# Side-chain replacements in a minibinder against hypoxanthine phosphoribosyltransferase

Target, bacterial hypoxanthine phosphoribosyltransferase: MQQDIERILIDRHTIANRVRELAEQITADFHEKDELPEITIVPILTGSFMFVADLIRDLPLRMQIRLISVSSYPGTSTTAQKAKVGSDLDDLPASLAGSHVLLVDDILDSGQTIKLVSEILSAKNPESLKTCVLLRKQREAAMQQPVDYVAFDIPDEFVVGYGLDYDDYYRNLPDIVVLKPDVVSESQEG

Starting binder: SEEEEQREFLREIREAVDAKPNSEAQMLLEMLERALENPNGVFTFDIKEVRKVFIQFGILEEQ

Folding the sequences together gives this model.
Amino acid sequence: MQQDIERILIDRHTIANRVRELAEQITADFHEKDELPEITIVPILTGSFMFVADLIRDLPLRMQIRLISVSSYPGTSTTAQKAKVGSDLDDLPASLAGSHVLLVDDILDSGQTIKLVSEILSAKNPESLKTCVLLRKQREAAMQQPVDYVAFDIPDEFVVGYGLDYDDYYRNLPDIVVLKPDVVSESQEG
Amino acid sequence: SEEEEQREFLREIREAVDAKPNSEAQMLLEMLERALENPNGVFTFDIKEVRKVFIQFGILEEQ
């Protein structure tokens, strides 16, 4: 695993410090609106889970989680993926009135997933909807997507670790790292 | 209590995940376990909703 790593892009201590800073910012934003509101956290499966776990632990708020998955399994159709959001989108209440929603994703690359989910959630009329990403790639599509909280802006490179995977490997790396090019090319052929 | 029920549920899931490896299920379980050990706030989840996700991951059978 270490032999596959070209370099550490963001080490675990930098991640922890930034997550704490974001939690402080989010806490301040929500306390200004309401005395200790309940926040509904919607993580996009699965790469965001380590980020969400760390963020939740730094938030002194009342929180509940709702799970949405846009793509869980290789080779499944988009229709099957939507039917398996499962916390299916049908399991969400028809109205989110009074709810403060924080949509969390791991990496903003094209913006298509966060845009789709944001539109679905907004149609349910939440009291507020904020979006949060761990990583935003410095590319045109990502920079054009509105997002309220960004932990790190990163170069347009392929990254793994801290929940981000390549073929189900590397998720448990504590740092965010860049893989060697030959590791990525080999997998793209399969 | 609700927290006790959630913790008991996660112990059940831990056994199922240990018996049948699935990286997405492991990540979800770890997130929920870490979130319930929250020293700074109150975290909840709907057991029925989360059970459906673990069924979708192939960890649990439909009831």
């Amino acid at each position: 695993m270490q032999q596959d790593i070209e370099r550490i892009l963001i080490d675990r201590h930098t991640i922890a410090n930034r997550v704490r800073e974001l939690a402080e910012q989010i806490t301040a934003d929500f306390h200004e609106k309401d005395e200790l509101p309940e926040i509904t956290i919607v993580p996009i499966l699965t790469g965001s889970f380590m980020f969400v776990a760390d963020l939740i632990r730094d938030l002194p708020l009342r929180m509940q989680i709702r799970l949405i998955s846009v793509s869980s399994y290789p080779g499944t159709s988009t229709t099957a993926q939507k039917a398996k959001v499962g916390s299916d989108l049908d399991d969400l209440p028809a109205s989110l009135a009074g709810s403060h929603v924080l949509l969390v994703d791991d990496i903003l690359d094209s913006g298509q997933t966060i845009k789709l989910v944001s539109e679905i959630l907004s149609a349910k009329n939440p009291e507020s909807l904020k979006t949060c990403v761990l990583l935003r790639k410095q590319r045109e599509a990502a920079m054009q997507q509105p997002v309220d909280y960004v932990a790190f802006d990163i170069p347009d490179e392929f990254v793994v670790g801290y929940g981000l995977d390549y073929d189900d490997y590397y998720r448990n790396l504590p740092d965010i790292v860049v893989l060697k090019p030959d590791v990525v090319s080999e997998s793209q052929e399969g | 209590s609700e927290e006790e029920e959630q913790r008991e549920f996660l112990r059940e899931i831990r056994e199922a995940v240990d018996a049948k490896p699935n990286s997405e299920a492991q990540m979800l379980l770890e997130m929920l376990e870490r979130a319930l050990e929250n020293p700074n706030g109150v975290f909840t989840f709907d057991i029925k909703e989360v059970r459906k996700v673990f069924i979708q991951f192939g960890i649990l059978e439909e009831q």

All structures and binding changes described here were computed, not measured.

## 1. Glu49→Leu

With Glu49→Leu, predicted binding fell far below that of the starting design, which remained the baseline. Glu49, in the binder's third helix, had formed a salt bridge with target Arg66 and rested against Ser87. The mutant could not be placed reliably on the target, perhaps because leucine cannot pair with a charge.

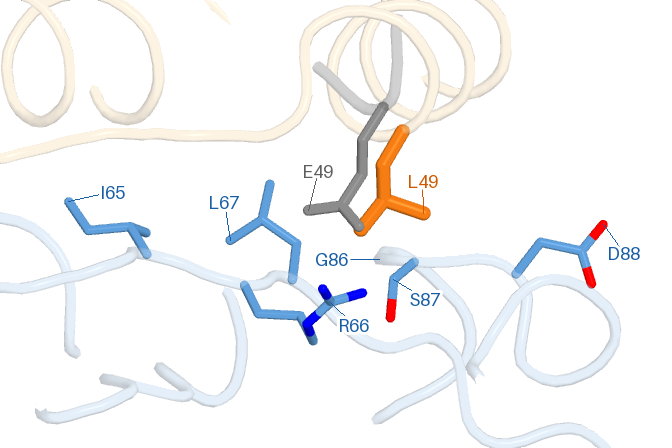
Glu49→Leu near target Arg66 and Ser87, with the old side chain gray, the new one orange and target residues blue. In every panel, a dashed line is a polar contact in that particular model; the text goes by what most predictions agree on, which may be fewer bonds.

## 2. Val50→Ala

The Val50→Ala mutant was predicted to bind about as strongly as the baseline and was not kept. Both side chains only grazed target Leu67 from the third helix, so trimming the valine apparently cost little.

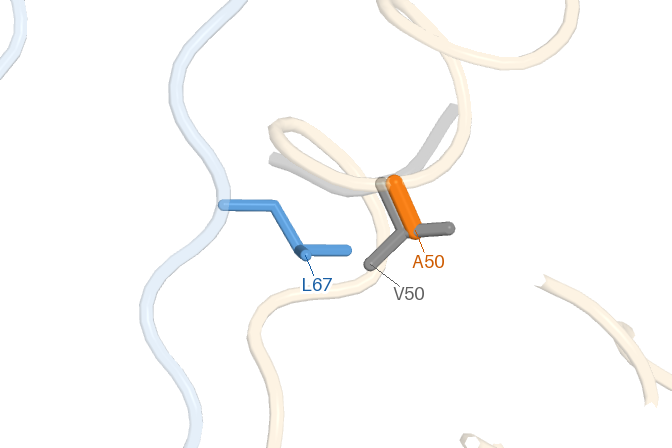
Val50→Ala beside target Leu67.

## 3. Phe43→Lys

When Phe43→Lys was applied, binding was expected to weaken, so phenylalanine stayed. From the binder's strand, its ring had lain against target Ile56 and Ile65, whereas lysine merely brushed Gln64. A charged side chain was probably a poor partner for those hydrophobic isoleucines.

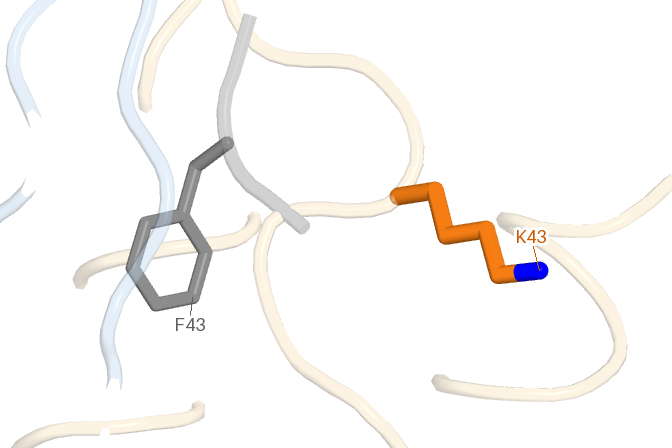
Phe43→Lys, with the old binder laid onto the new pose.

## 4. Leu28→Tyr, Met31→Leu and Val50→Met

Set against Leu28→Tyr, Met31→Leu and Val50→Met, the baseline held a large predicted advantage. In the second helix, Leu28 had covered target Phe49 and Leu67, and Met31 had met target Phe49, Val52, Ala53 and Ile65; binder Val50 was peripheral. No dependable complex emerged for the mutant. Added bulk may have crowded this hydrophobic patch, but no single replacement could be blamed.

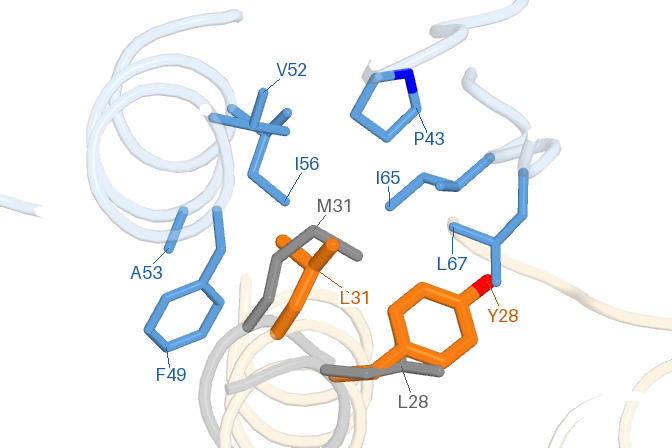
Met31→Leu and Leu28→Tyr near target Phe49, Val52, Ile65 and Leu67.

## 5. Ala35→Asp, Asn38→Tyr and Glu49→Leu

The mutant combining Ala35→Asp, Asn38→Tyr and Glu49→Leu was modelled as binding far less strongly and was dropped. Binder Ala35 had touched target Ile56, and the binder's loop residue Asn38 had hydrogen-bonded to that isoleucine's backbone. The new contacts were uncertain. Since Glu49→Leu had been very damaging alone, this said little about the other two.

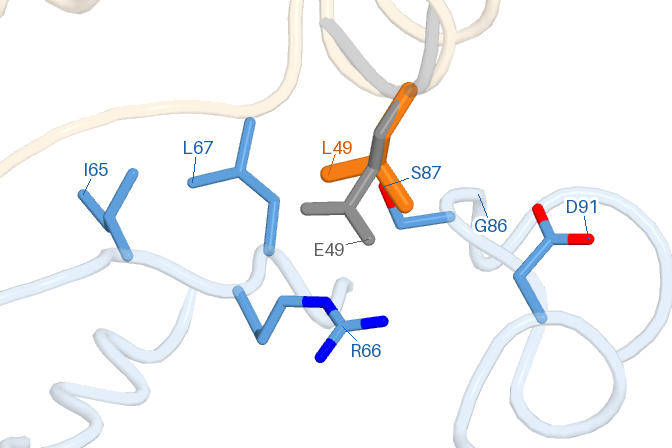
Glu49→Leu near target Arg66 and Ser87, with the mutant laid onto the earlier design's pose.

## 6. Asn40→Arg

With Asn40→Arg, binding was expected to persist essentially unchanged, and the baseline stood. This loop residue gave up a hydrogen bond to the backbone of target Arg57, gained contact with Asp58 and stayed against Pro60, seemingly an even trade.

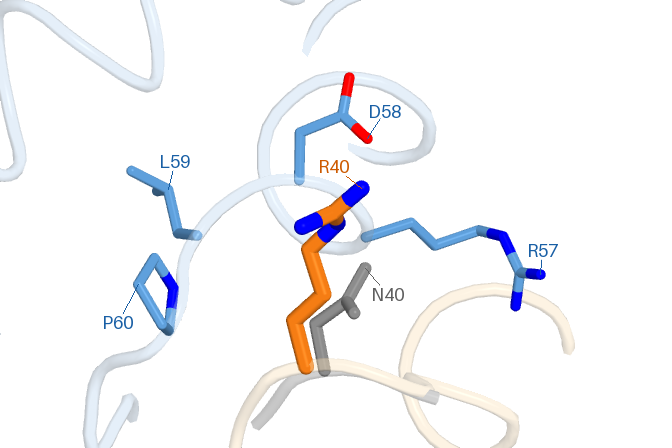
Asn40→Arg beside target Arg57, Asp58 and Pro60.

## 7. Glu37→Asp

Glu37→Asp against the baseline was a predicted tie, and glutamate was retained. At the end of the second helix, it had hardly reached target Arg57. Aspartate made a backbone hydrogen bond to that residue, with no evident benefit.

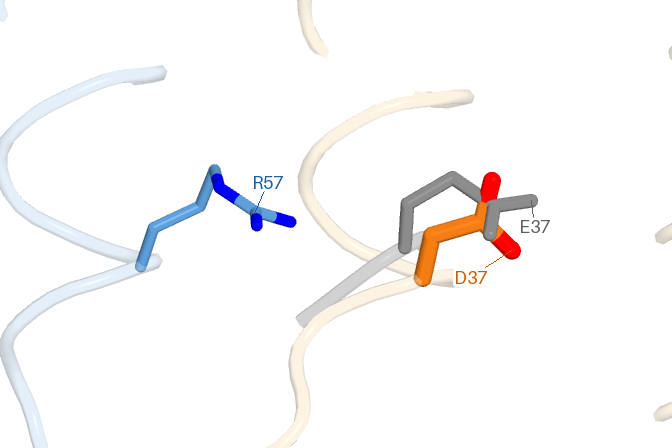
Glu37→Asp beside target Arg57.

## 8. Pro39→Ile

The Pro39→Ile mutant was computed to bind far less strongly and was discarded. Neither residue made lasting contact with the target, so the contacts did not explain the loss. Proline restricts the backbone and may have shaped the loop leading into the binder's strand.

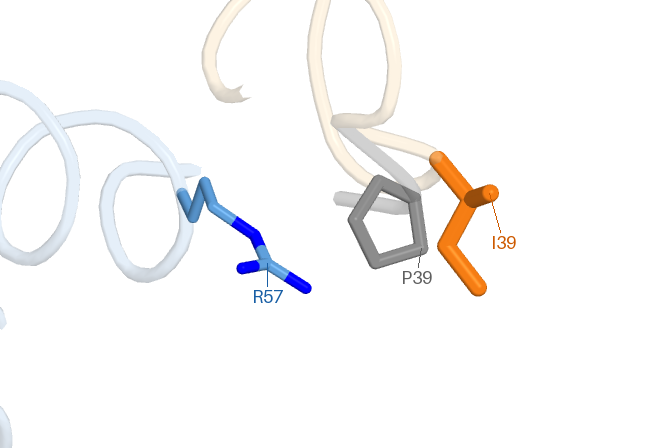
Pro39→Ile near target Arg57.

## 9. Glu24→Asp, Met27→Phe and Asn38→Gly

When Glu24→Asp, Met27→Phe and Asn38→Gly were applied, binding was expected to weaken sharply, and none was kept. In the second helix, Glu24 had hydrogen-bonded to target Thr46, while Met27 lay against target Thr46, Phe49 and Arg171. The mutant had no convincing bound arrangement. A shorter acid, a rigid ring or a looser loop could each have contributed.

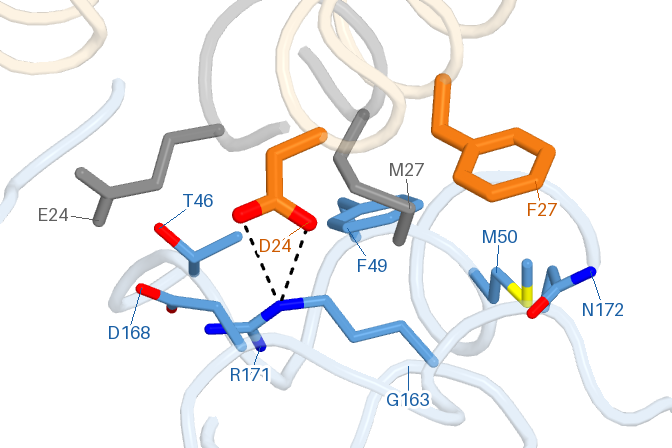
Met27→Phe and Glu24→Asp near target Thr46, Phe49 and Arg171.

## 10. Leu28→Glu, Glu37→Asp and Phe57→Leu

For Leu28→Glu, Glu37→Asp and Phe57→Leu, the prediction heavily favored the baseline. The mutant's position on the target was unresolved. Binder Asp37 had been neutral alone, and Phe57 had lacked steady target contact. A charge at position 28, facing target Phe49 and Leu67, was therefore a plausible but unproven cause.

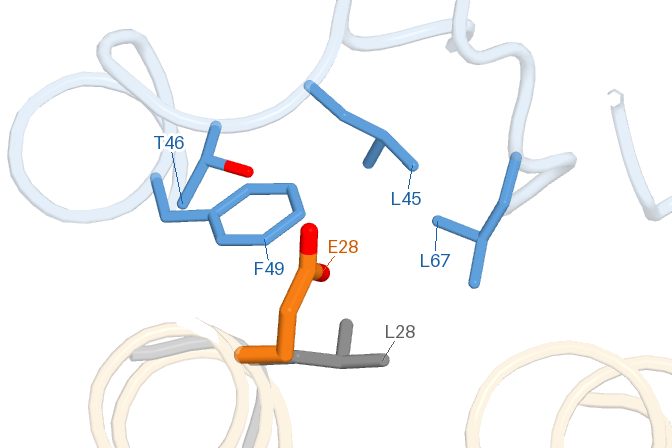
Leu28→Glu near target Phe49 and Leu67, with the mutant laid onto the earlier design's pose.

## 11. Glu24→Lys

The Glu24→Lys mutant was predicted to bind less strongly and was set aside. Lysine still touched target Thr46 but lost glutamate's hydrogen bond to it. This suggested that the site preferred a well-placed hydrogen-bond acceptor.

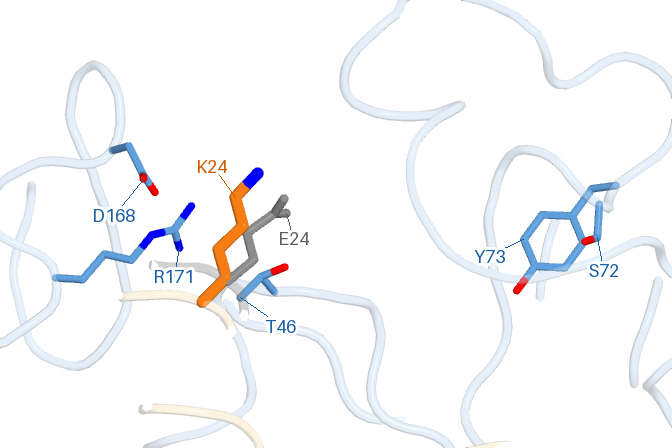
Glu24→Lys near target Thr46, Asp168 and Arg171.

## 12. Ser23→Ile, Ala35→Gly and Asn40→Arg

With Ser23→Ile, Ala35→Gly and Asn40→Arg, binding was expected to strengthen, and all three entered the baseline. In the second helix, position 23 exchanged a hydrogen bond to target Asp168 for packing against Arg171, whose long carbon chain can suit a nonpolar neighbor. Binder Gly35 scarcely reached target Ile56, and binder Arg40 stayed on target Pro60. Binder Asn38 also gained a hydrogen bond to the backbone of target Leu59. Arg40 alone had tied, but the source of the gain was not isolated.

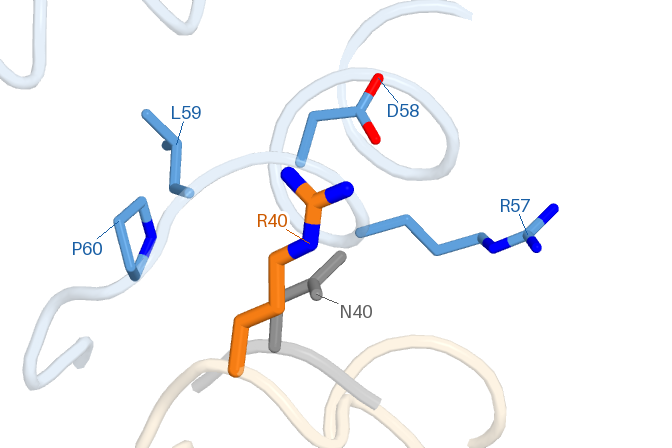
Asn40→Arg near target Asp58, Leu59 and Pro60.

## 13. Met31→Val

Met31→Val had the predicted advantage over the baseline and was carried forward. Valine kept methionine's contacts with target Phe49, Val52 and Ala53 but no longer reached Ile65, while binder Phe43 picked up target Met63. The compact side chain may have let the surrounding surfaces fit more closely.

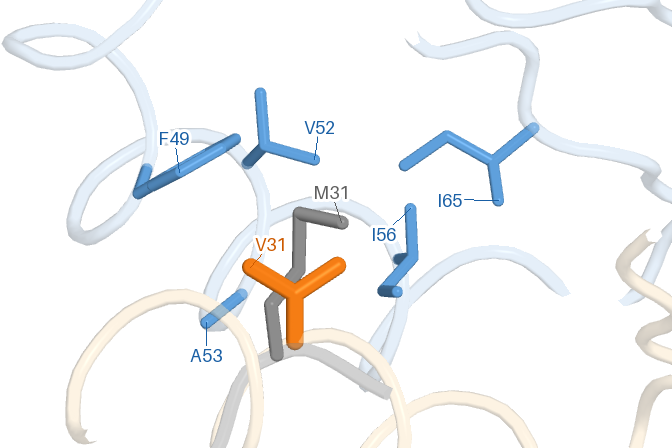
Met31→Val among target Phe49, Val52, Ala53 and Ile65.

## 14. Arg34→Ala

The Arg34→Ala mutant was modelled as binding more strongly and became the baseline. Arg34, in the second helix, had held its positive charge close to target Arg57. Alanine preserved the packing against target Ala53 and Arg57, and binder Glu30 gained a salt bridge to the latter. Exchanging repulsion for attraction probably outweighed the contacts that binder Asn38 lost with that arginine.

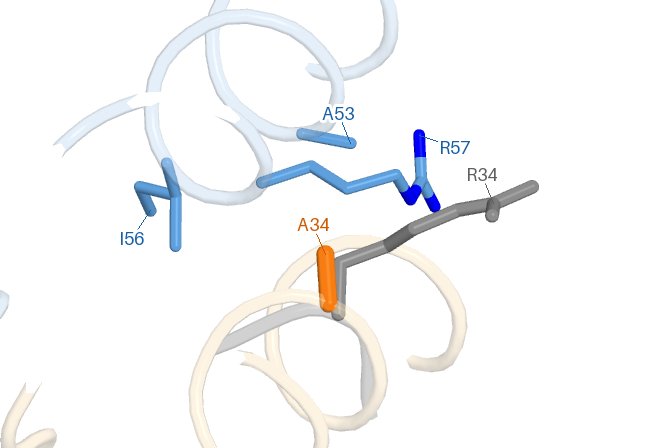
Arg34→Ala beside target Ala53, Ile56 and Arg57.

## 15. Asn38→Trp

When Asn38→Trp was applied, binding was expected to weaken, so asparagine stayed. Tryptophan spread over target Leu59, Pro60 and Met63 and still hydrogen-bonded to the backbone of Ile56, but no longer to that of Leu59. Binder Val42 also lost its backbone pairing with target Leu61, suggesting that the large ring disturbed the adjoining strand.

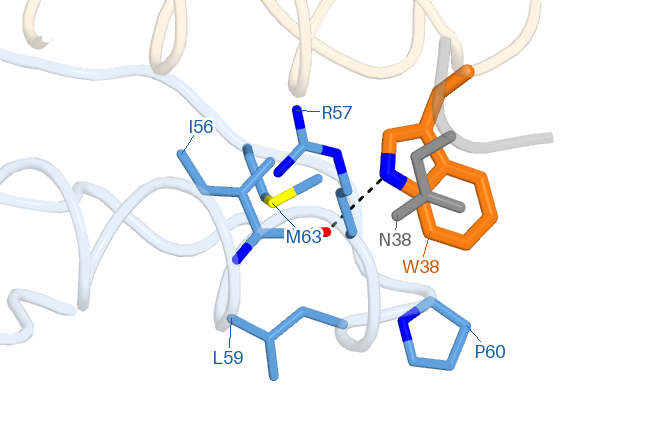
Asn38→Trp near target Ile56, Leu59, Pro60 and Met63.

## 16. Ile23→Tyr, Asn38→Ala and Phe43→Glu

Against Ile23→Tyr, Asn38→Ala and Phe43→Glu, the baseline kept a wide predicted lead. Binder Tyr23 added hydrogen bonds to the backbone of target Arg171 and Asn172. However, binder Ala38 lacked asparagine's hydrogen bonds, Glu43 lost phenylalanine's hydrophobic contacts, and the binder's strand came unpaired from target Leu61 and Met63. These losses likely dominated, though the replacements' effects could not be separated.

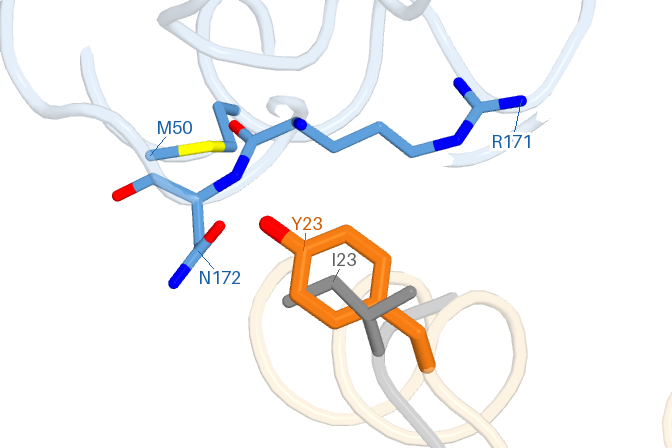
Ile23→Tyr near target Met50, Arg171 and Asn172.

## 17. Val31→Tyr

The Val31→Tyr mutant was computed to bind far less strongly and was rejected. Tyrosine kept valine's partners and also reached target Pro43, Ile56 and Ile65, but binder Glu30 lost its salt bridge to target Arg57. Despite touching more of the target, the ring was probably too large, or its hydroxyl too polar, for this site.

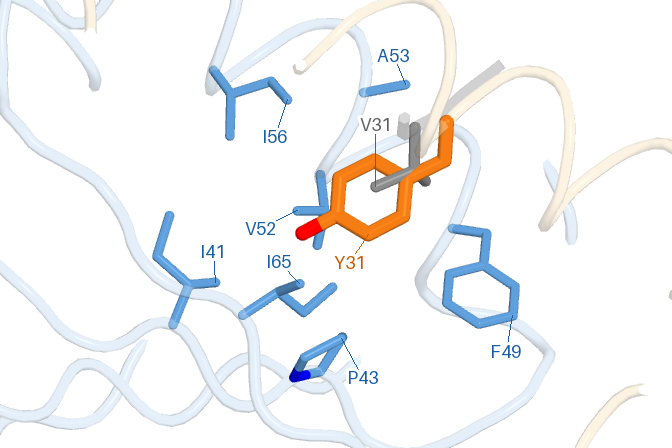
Val31→Tyr among target Pro43, Phe49, Val52, Ile56 and Ile65.

## 18. Phe43→Gln

With Phe43→Gln, binding was expected to weaken, and the baseline stood. Glutamine retained contact with target Ile65 but lost Ile56 and Met63. As with lysine, a polar side chain appeared unable to stand in for the hydrophobic ring.

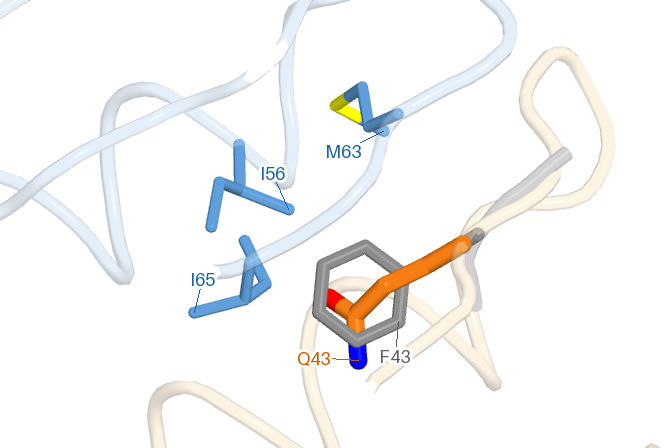
Phe43→Gln near target Ile56, Met63 and Ile65.

## What the predictions favored

The best design carried Ser23→Ile, Met31→Val, Arg34→Ala, Ala35→Gly and Asn40→Arg. It was predicted to bind far better than the start, through a confidently modelled interface.

Final binder: SEEEEQREFLREIREAVDAKPNIEAQMLLEVLEAGLENPRGVFTFDIKEVRKVFIQFGILEEQ

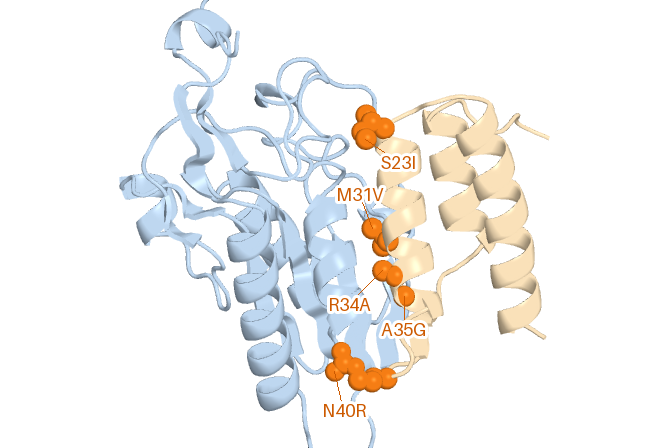
The final complex, with the target pale blue, the binder pale orange and side chains that differ from the start as orange spheres.

The predictions favored a hydrophobic center: binder Met27, Leu28 and a compact Val31 around target Phe49, and binder Phe43 against target Ile56, Met63 and Ile65. Beside it, binder Val42 and Thr44 paired with the target's backbone at Leu61, Met63 and Ile65.

Around this center, they favored polar side chains with matching partners: binder Glu24 for target Thr46 and Arg171, binder Asn38 for the target's backbone, and binder Glu49 for target Arg66. Target Arg57 was better served by a small, neutral residue at binder position 34, with binder Glu30 supplying the opposite charge.

They argued against polar or charged residues at binder position 43, large rings at 31 or 38, a positive charge at 24 or 34, and losing Pro39 or the acid at 49.